A phenylalanine near the C-terminus of a Bacteroidota acyl-CoA thioesterase offers its ring to a binder, alongside several leucines and a pair of arginines. A 67-residue minibinder meets this largely helical surface with its second and third helices. All structures and binding effects described here are computed, and none is measured.

The target sequence is: MAKVKKASESLTIMTNIVLPNETNSLRNLFGGELLAKMDRCASISAARHCERRVVTASVNHVSFNHPIPEGGVVVLESKVSRAFSTSMEVYVDVWLDDPINQKKIHTNEGIYTFVAVDEFNRPIPIPDMIPETEEEILRHAAAIRRKELSLILSGRMKPLDSVELKKLFQEPEETKESKKDKK

The starting binder is: SWKEKLEKYRKIAFEKNGNEEADELAKELISIFEIMVEKLGEDPEKAVSAYLKLLDDFGLIDISKIN

Computed backbone of the complex, before any changes:
């Protein structure tokens, strides 16, 4: 198994047309159907990264900001955003595609955590992941913050032991001011 | 006050993009930051900026749109 993989090696794209049996009484895609599609897309990215069977450990964030009508073309894109020891985070972007007008609207996103498992459902080590694009680098940095916060909220880590929370309290205020008003 | 700023941003996040689970996360973050400032002596001004950063990480707020 490769020791290190690029984020792009886990890229997964699923294109679907919303079917009548997947919609609510307003003829928009059920949130549960969208969640299932996002989980499946993300699990393929996770499996591509670790080349092992994966199980969904958590769903960290899912937005449903734009209705997706029956007959709509839905594109899901996912990549591993960060690998940890035996787990990885996968970021999913959802688009409503209009190929006639060459237009895509970002409608939803989701953040999933998977664990690689052996034949006995025991966690196993996975390759590390290297981000390359600016977006991948930013998502990679945010993923460790999300993980450590999750550990704090579950009582498995104390706030004082979180390197990432300490970094947030140690950042210079000038960095934030320079983004808004340098002068 | 810094606590009032945290609550303000939590409410902004909930009104724009929240569901109950997302709002619960945002409330729990406030509780953590209260401990860090009040019991552990962290800087309250940095607690506000850190809170916004974490909300942005979870897609609950767009930090570039906050004035």
């Amino acid at each position: 198994m490769a020791k290190v993989k690029k984020a792009s090696e886990s890229l997964t794209i699923m294109t679907n047309i919303v079917l009548p049996n997947e919609t609510n009484s307003l003829r928009n895609l059920f949130g549960g159907e969208l969640l299932a599609k996002m989980d499946r897309c993300a699990s393929i990215s996770a499996a591509r990264h670790c080349e092992r069977r994966v199980v969904t450990a958590s769903v960290n964030h899912v937005s449903f900001n734009h209705p997706i009508p029956e007959g709509g073309v839905v594109v899901l894109e996912s990549k591993v955003s960060r690998a940890f020891s035996t787990s990885m985070e996968v970021y999913v972007d959802v688009w409503l595609d209009d190929p006639i007008n060459q237009k895509k609207i970002h409608t939803n996103e989701g953040i999933y955590t998977f664990v690689a498992v052996d034949e006995f459902n025991r966690p196993i080590p996975i390759p590390d992941m290297i981000p390359e694009t600016e977006e991948e680098i930013l998502r990679h940095a945010a993923a460790i913050r999300r993980k450590e916060l999750s550990l704090i909220l579950s009582g498995r880590m104390k706030p004082l032991d979180s390197v990432e929370l300490k970094k947030l309290f140690q950042e210079p205020e000038e960095t934030k001011e320079s983004k808004k008003d340098k002068k | 006050s810094w606590k009032e700023k945290l609550e303000k941003y939590r409410k902004i996040a909930f009104e724009k993009n929240g569901n109950e689970e997302a709002d619960e996360l945002a409330k729990e973050l406030i509780s953590i930051f209260e401990i860090m400032v009040e019991k552990l002596g962290e800087d309250p001004e940095k607690a506000v900026s850190a809170y916004l950063k974490l909300l942005d990480d979870f897609g609950l707020i767009d930090i570039s749109k906050i004035n």

Each variant makes one substitution in the baseline, the best binder so far.

The first, L25->M, changes a helix 2 leucine that only grazes the target's L153. Predicted affinity increases. Methionine rests against L153, probably because its longer, unbranched chain reaches a surface that leucine falls short of. M25 enters the baseline.

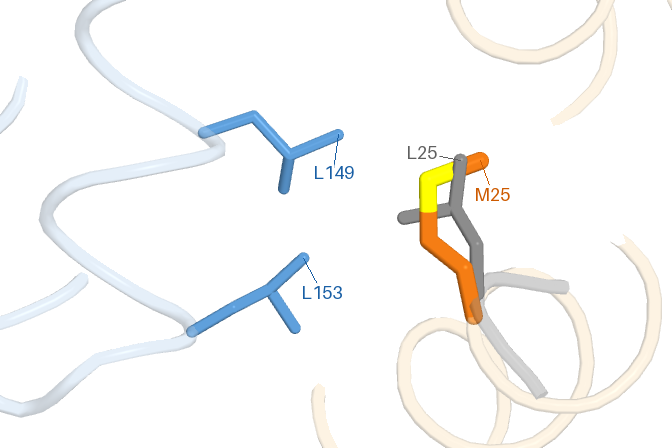
L25->M near target L149 and L153, with the old side chain gray, the new one orange and target residues blue. Dashes in these pictures mark polar contacts in a single prediction; only those that persist from model to model count as bonds in the text.

E42->L alters a loop glutamate that lies against the target's F169. The ranking is essentially unchanged, and E42 stays. Leucine keeps the ring contact and binder L54 gains target L165, but binder K46 loses its hydrogen bond to the F169 backbone. These effects may cancel.

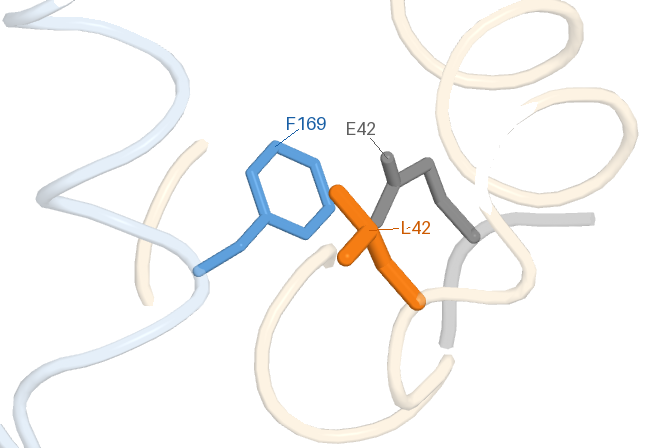
E42->L beside target F169.

In helix 2, L29->M replaces a leucine in contact with the target's L149. This variant is expected to be a stronger binder and becomes the baseline. Methionine retains L149, while binder M36, L40 and L54 gain target K166, P159 and L165, respectively. Other contacts lapse, including that of binder F33 with L165, so the flexible side chain may help by letting the interface resettle.

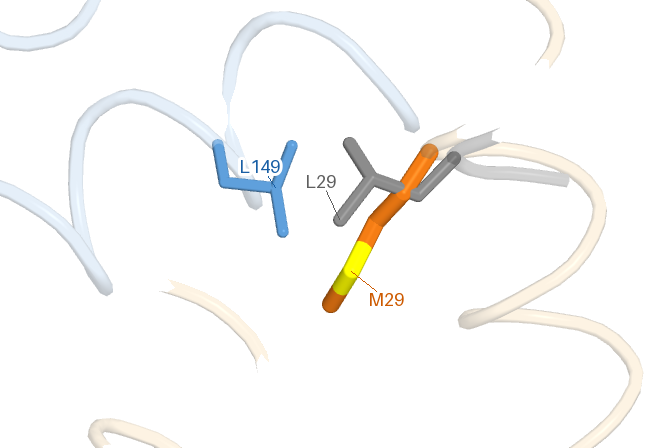
L29->M beside target L149.

K53->E reverses a charge in helix 3, where the lysine touches the target's L168 and the similarly charged R145. Predicted affinity decreases sharply. Glutamate forms salt bridges with target R145 and K179, but it also approaches the acidic E171, and binder K46 loses a hydrogen bond to that residue's backbone. Disturbing the target's acidic tail may cost more than the new ion pairs return.

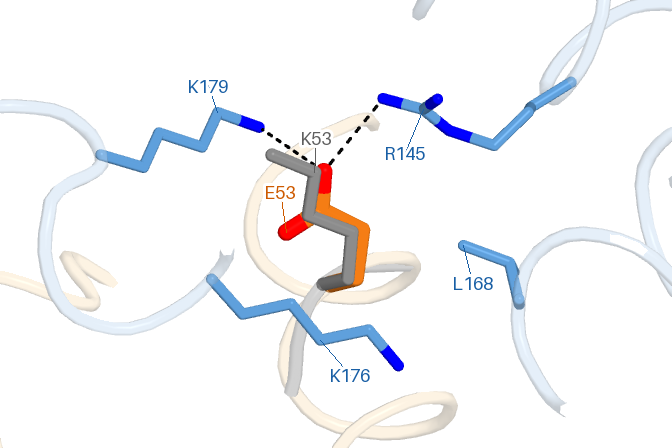
K53->E with target R145, L168, K176 and K179.

F58->W enlarges a helix 3 ring that sits against the target's R146 and L149. The variant ranks lower. Tryptophan keeps both and also touches target N60, but binder M36, L40 and A50 lose contacts with K166, P159 and F169 as other contacts form. The larger ring plausibly alters how both helices sit.

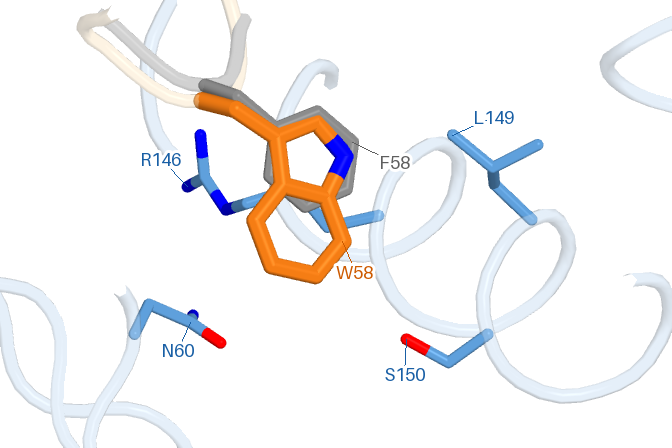
F58->W among target N60, R146, L149 and S150.

A47->V adds bulk to a helix 3 alanine that touches the target's F169. It is expected to hurt badly. Valine meets the same ring and gains no partner, which suggests that there is little spare room. Its branched side chain is also less suited to a helix.

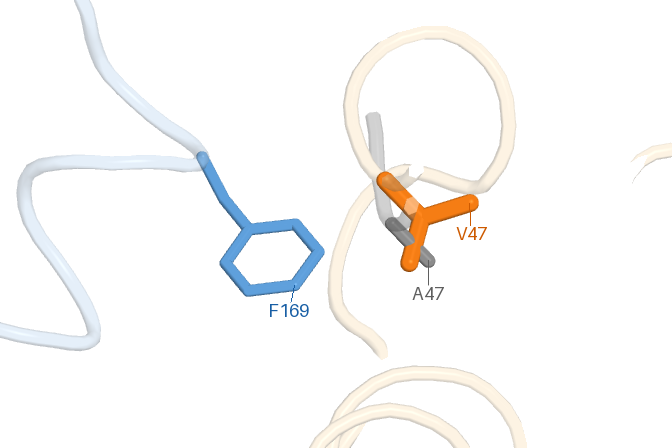
A47->V beside target F169.

E42->L returns, now in a baseline containing M29, with the glutamate still against the target's F169. This time predicted affinity increases, and L42 is carried forward. Leucine lies on the ring, binder M25 gains target L149, and binder I35 and K39 reach L160, although L40 leaves P159. A nonpolar partner suits F169, and the hydrogen bond from K46 to its backbone has already gone with L29->M, which may explain the different result.

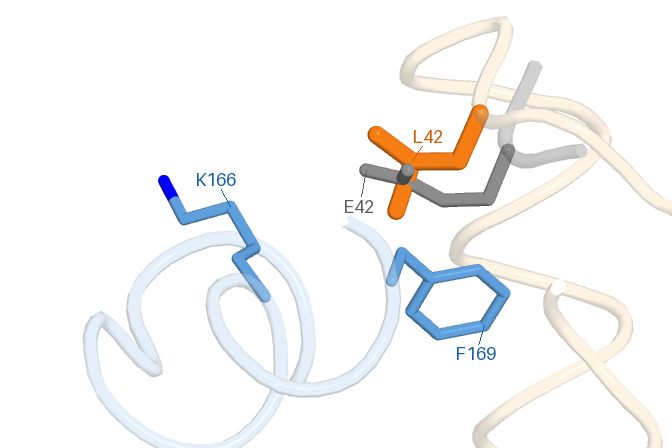
E42->L with target K166 and F169.

L54->F places a ring in helix 3 where leucine contacts the target's L165. The variant is expected to be a much weaker binder. No reliable binding arrangement emerges, so its contacts are unknown. Crowding in the middle of the interface is a possible cause.

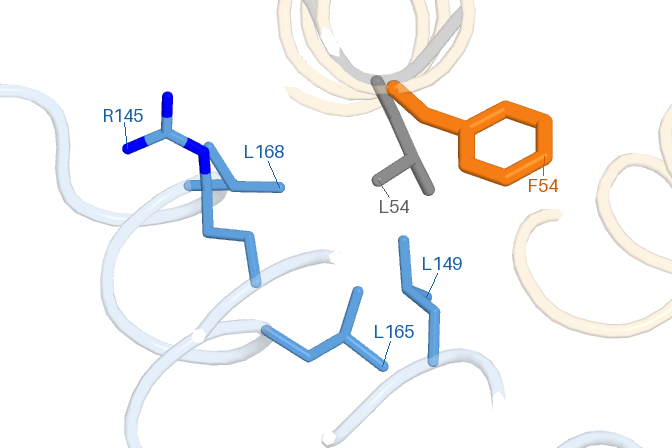
L54->F amid target R145, L149, L165 and L168.

M25->R introduces charge where methionine now touches the target's L149 and L153. Predicted affinity decreases. Arginine keeps L149 and hydrogen-bonds to the backbone of target N60, but gives up L153. Binder F58 also shifts its backbone hydrogen bond from target N60 to H61. The added polar interaction apparently cannot replace the hydrophobic fit.

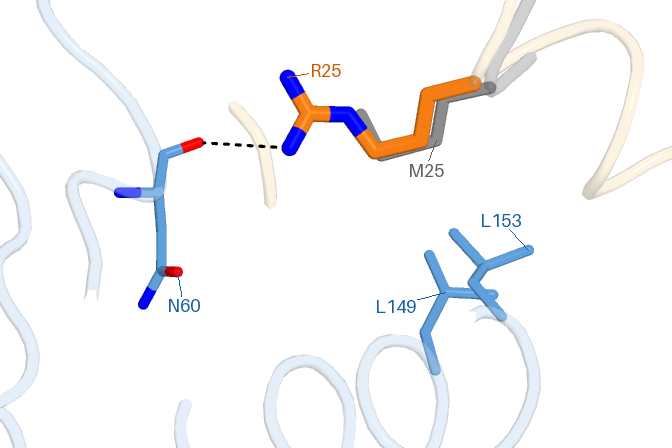
M25->R with target N60, L149 and L153.

S49->D changes a helix 3 serine lying against the target's E173. This is expected to hurt. Aspartate only brushes target P172 and E173, and amid wider rearrangement binder V37 and K46 lose F169. Repulsion from the acidic tail is a reasonable explanation.

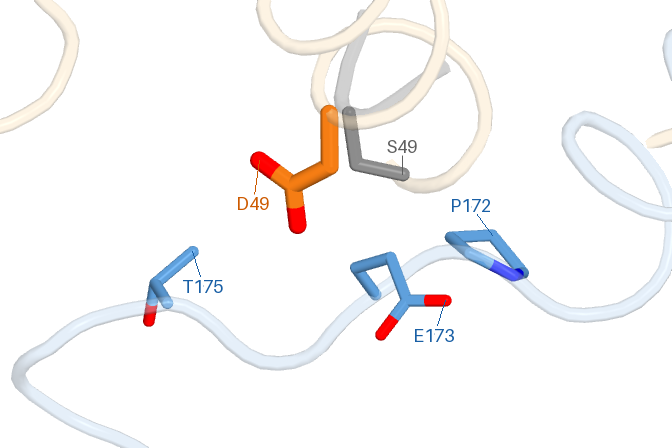
S49->D near target P172, E173 and T175.

A47->E puts a carboxylate in place of the methyl group facing the target's F169. The variant ranks far lower, and the complex cannot be modelled with confidence. Taken with the valine result, this points to a need for a small side chain, and burying a charge would probably add to the cost.

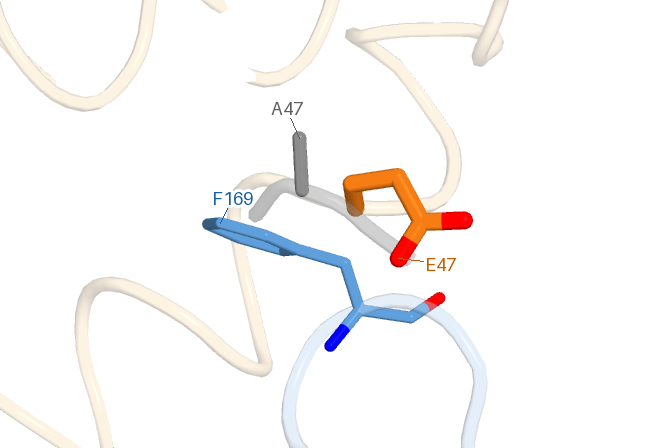
A47->E beside target F169.

D57->Y replaces a helix 3 aspartate that touches the target's A142, forms a salt bridge with R145 and shares a backbone hydrogen bond with R146. Predicted affinity decreases steeply. The modelled placement is too uncertain to interpret, but tyrosine cannot supply the negative charge, and its ring may be too large for the position.

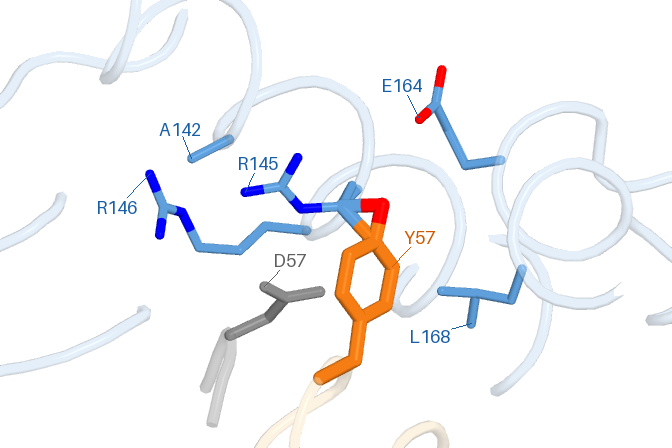
D57->Y with target A142, R145, R146, E164 and L168.

M25->F offers an aromatic ring in place of the methionine on the target's L149 and L153. A much weaker binder is expected. Phenylalanine keeps both partners, while binder I32 gains L153 and I35 loses L160. These small changes do not explain so large a decline, although a rigid ring may adapt less well than methionine.

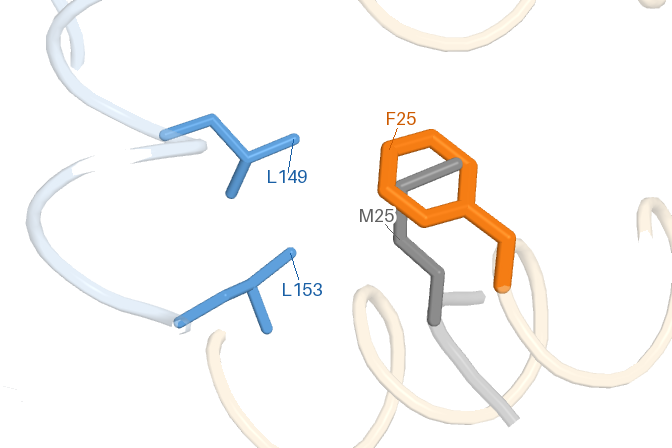
M25->F beside target L149 and L153.

D56->F changes a helix 3 aspartate with no persistent target contact. The variant ranks lower. Phenylalanine finds no lasting partner either, and the only contact change is that binder L54 gains target L168. The interface gives no clear reason, though an exposed hydrophobic ring may be unfavorable in itself.

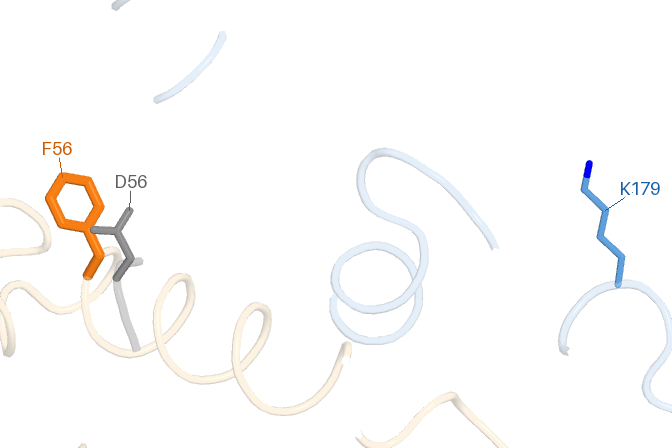
D56->F with target K179.

K53->L removes the charge from a lysine that, in this baseline, forms a salt bridge with the target's E174 while touching R145 and L168. It is expected to hurt. Leucine keeps R145 and L168 but cannot pair with E174, and binder A50 loses F169. Both substitutions at this position suggest that a positive charge near the acidic tail is worth the proximity to R145.

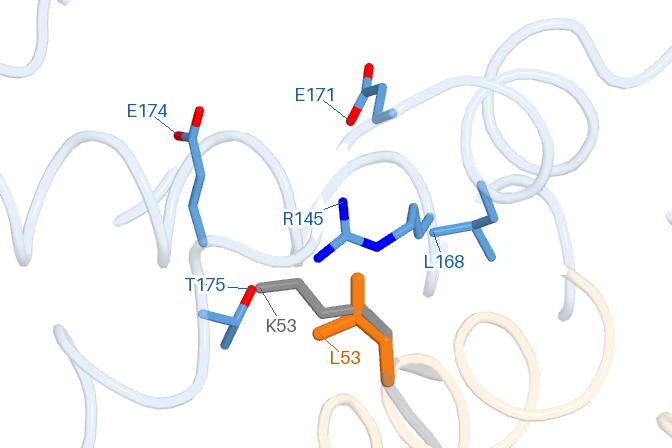
K53->L with target R145, L168, E171, E174 and T175.

A50->V enlarges a helix 3 alanine set against the target's L168 and F169. Predicted affinity decreases greatly. Valine touches both, but the binder shifts, and its M25, I35 and M36 lose target L149, L160 and K166 as other contacts form. The extra methyl groups probably act as a wedge.

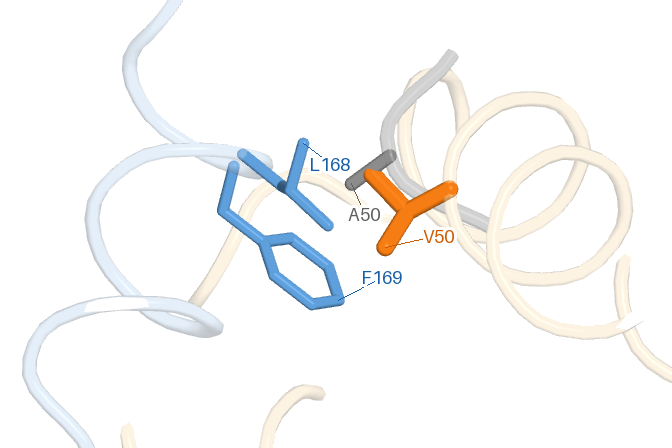
A50->V beside target L168 and F169.

I35->Y replaces a helix 2 isoleucine resting on the target's L160. The variant is expected to be a weaker binder. Tyrosine meets P159 instead, and binder K39 also leaves L160, while M25 loses L149 and V37 loses F169. The ring seems to unsettle contacts along the helix.

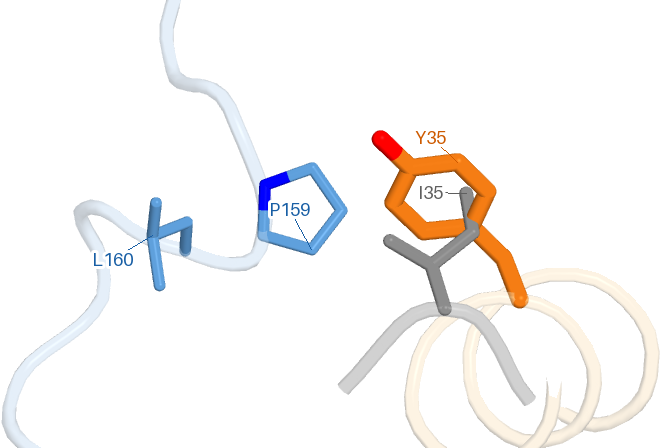
I35->Y near target P159 and L160.

N67->H changes the binder's C-terminal residue, which has no lasting contact with the target. Predicted affinity holds about level, and N67 stays. Histidine likewise finds no steady partner, consistent with a position outside the interface.

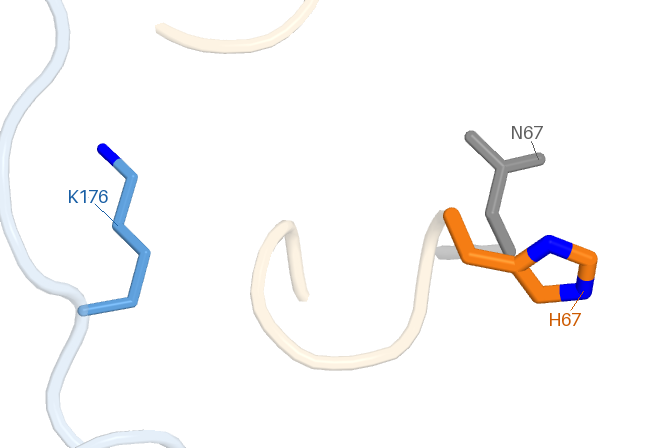
N67->H with target K176.

The best design carries L25->M/L29->M/E42->L. It is expected to be a much stronger binder than the starting design, and its interface is modelled with confidence.

Its sequence is: SWKEKLEKYRKIAFEKNGNEEADEMAKEMISIFEIMVEKLGLDPEKAVSAYLKLLDDFGLIDISKIN

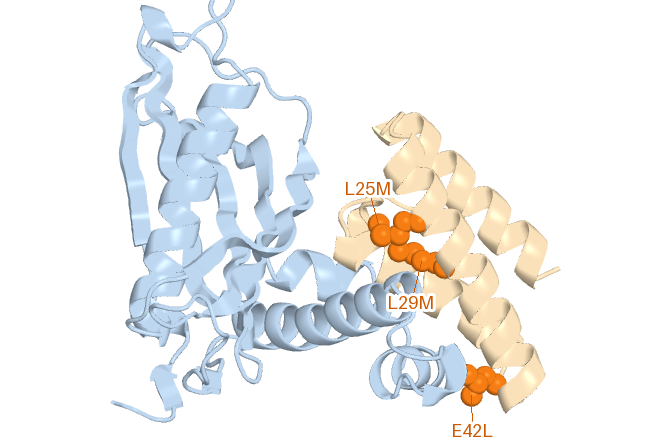
The final complex, with the target pale blue, the binder pale orange and side chains that differ from the start as orange spheres.

For this target, the predictions favor a close, mostly aliphatic fit from two helices. Flexible methionines at binder positions 25 and 29 cover the target's L149 and L153, and I35 suits L160. Binder I32, M36 and L40 extend this surface, although they go untested. Around the target's F169, the preference is for small alanines at binder positions 47 and 50 and, once M29 is present, leucine at 42. Binder L54 against target L165, and F58 against R146 and L149, fare better than the larger replacements tried.

At the polar edge, the predictions favor binder D57 paired with target R145, K53 within reach of E174, and neutral S49 beside E173. They disfavor extra bulk at the two alanines, acidic side chains facing the target's acidic tail, arginine at binder position 25, and new aromatic rings at 25, 35, 54, 56 or 57.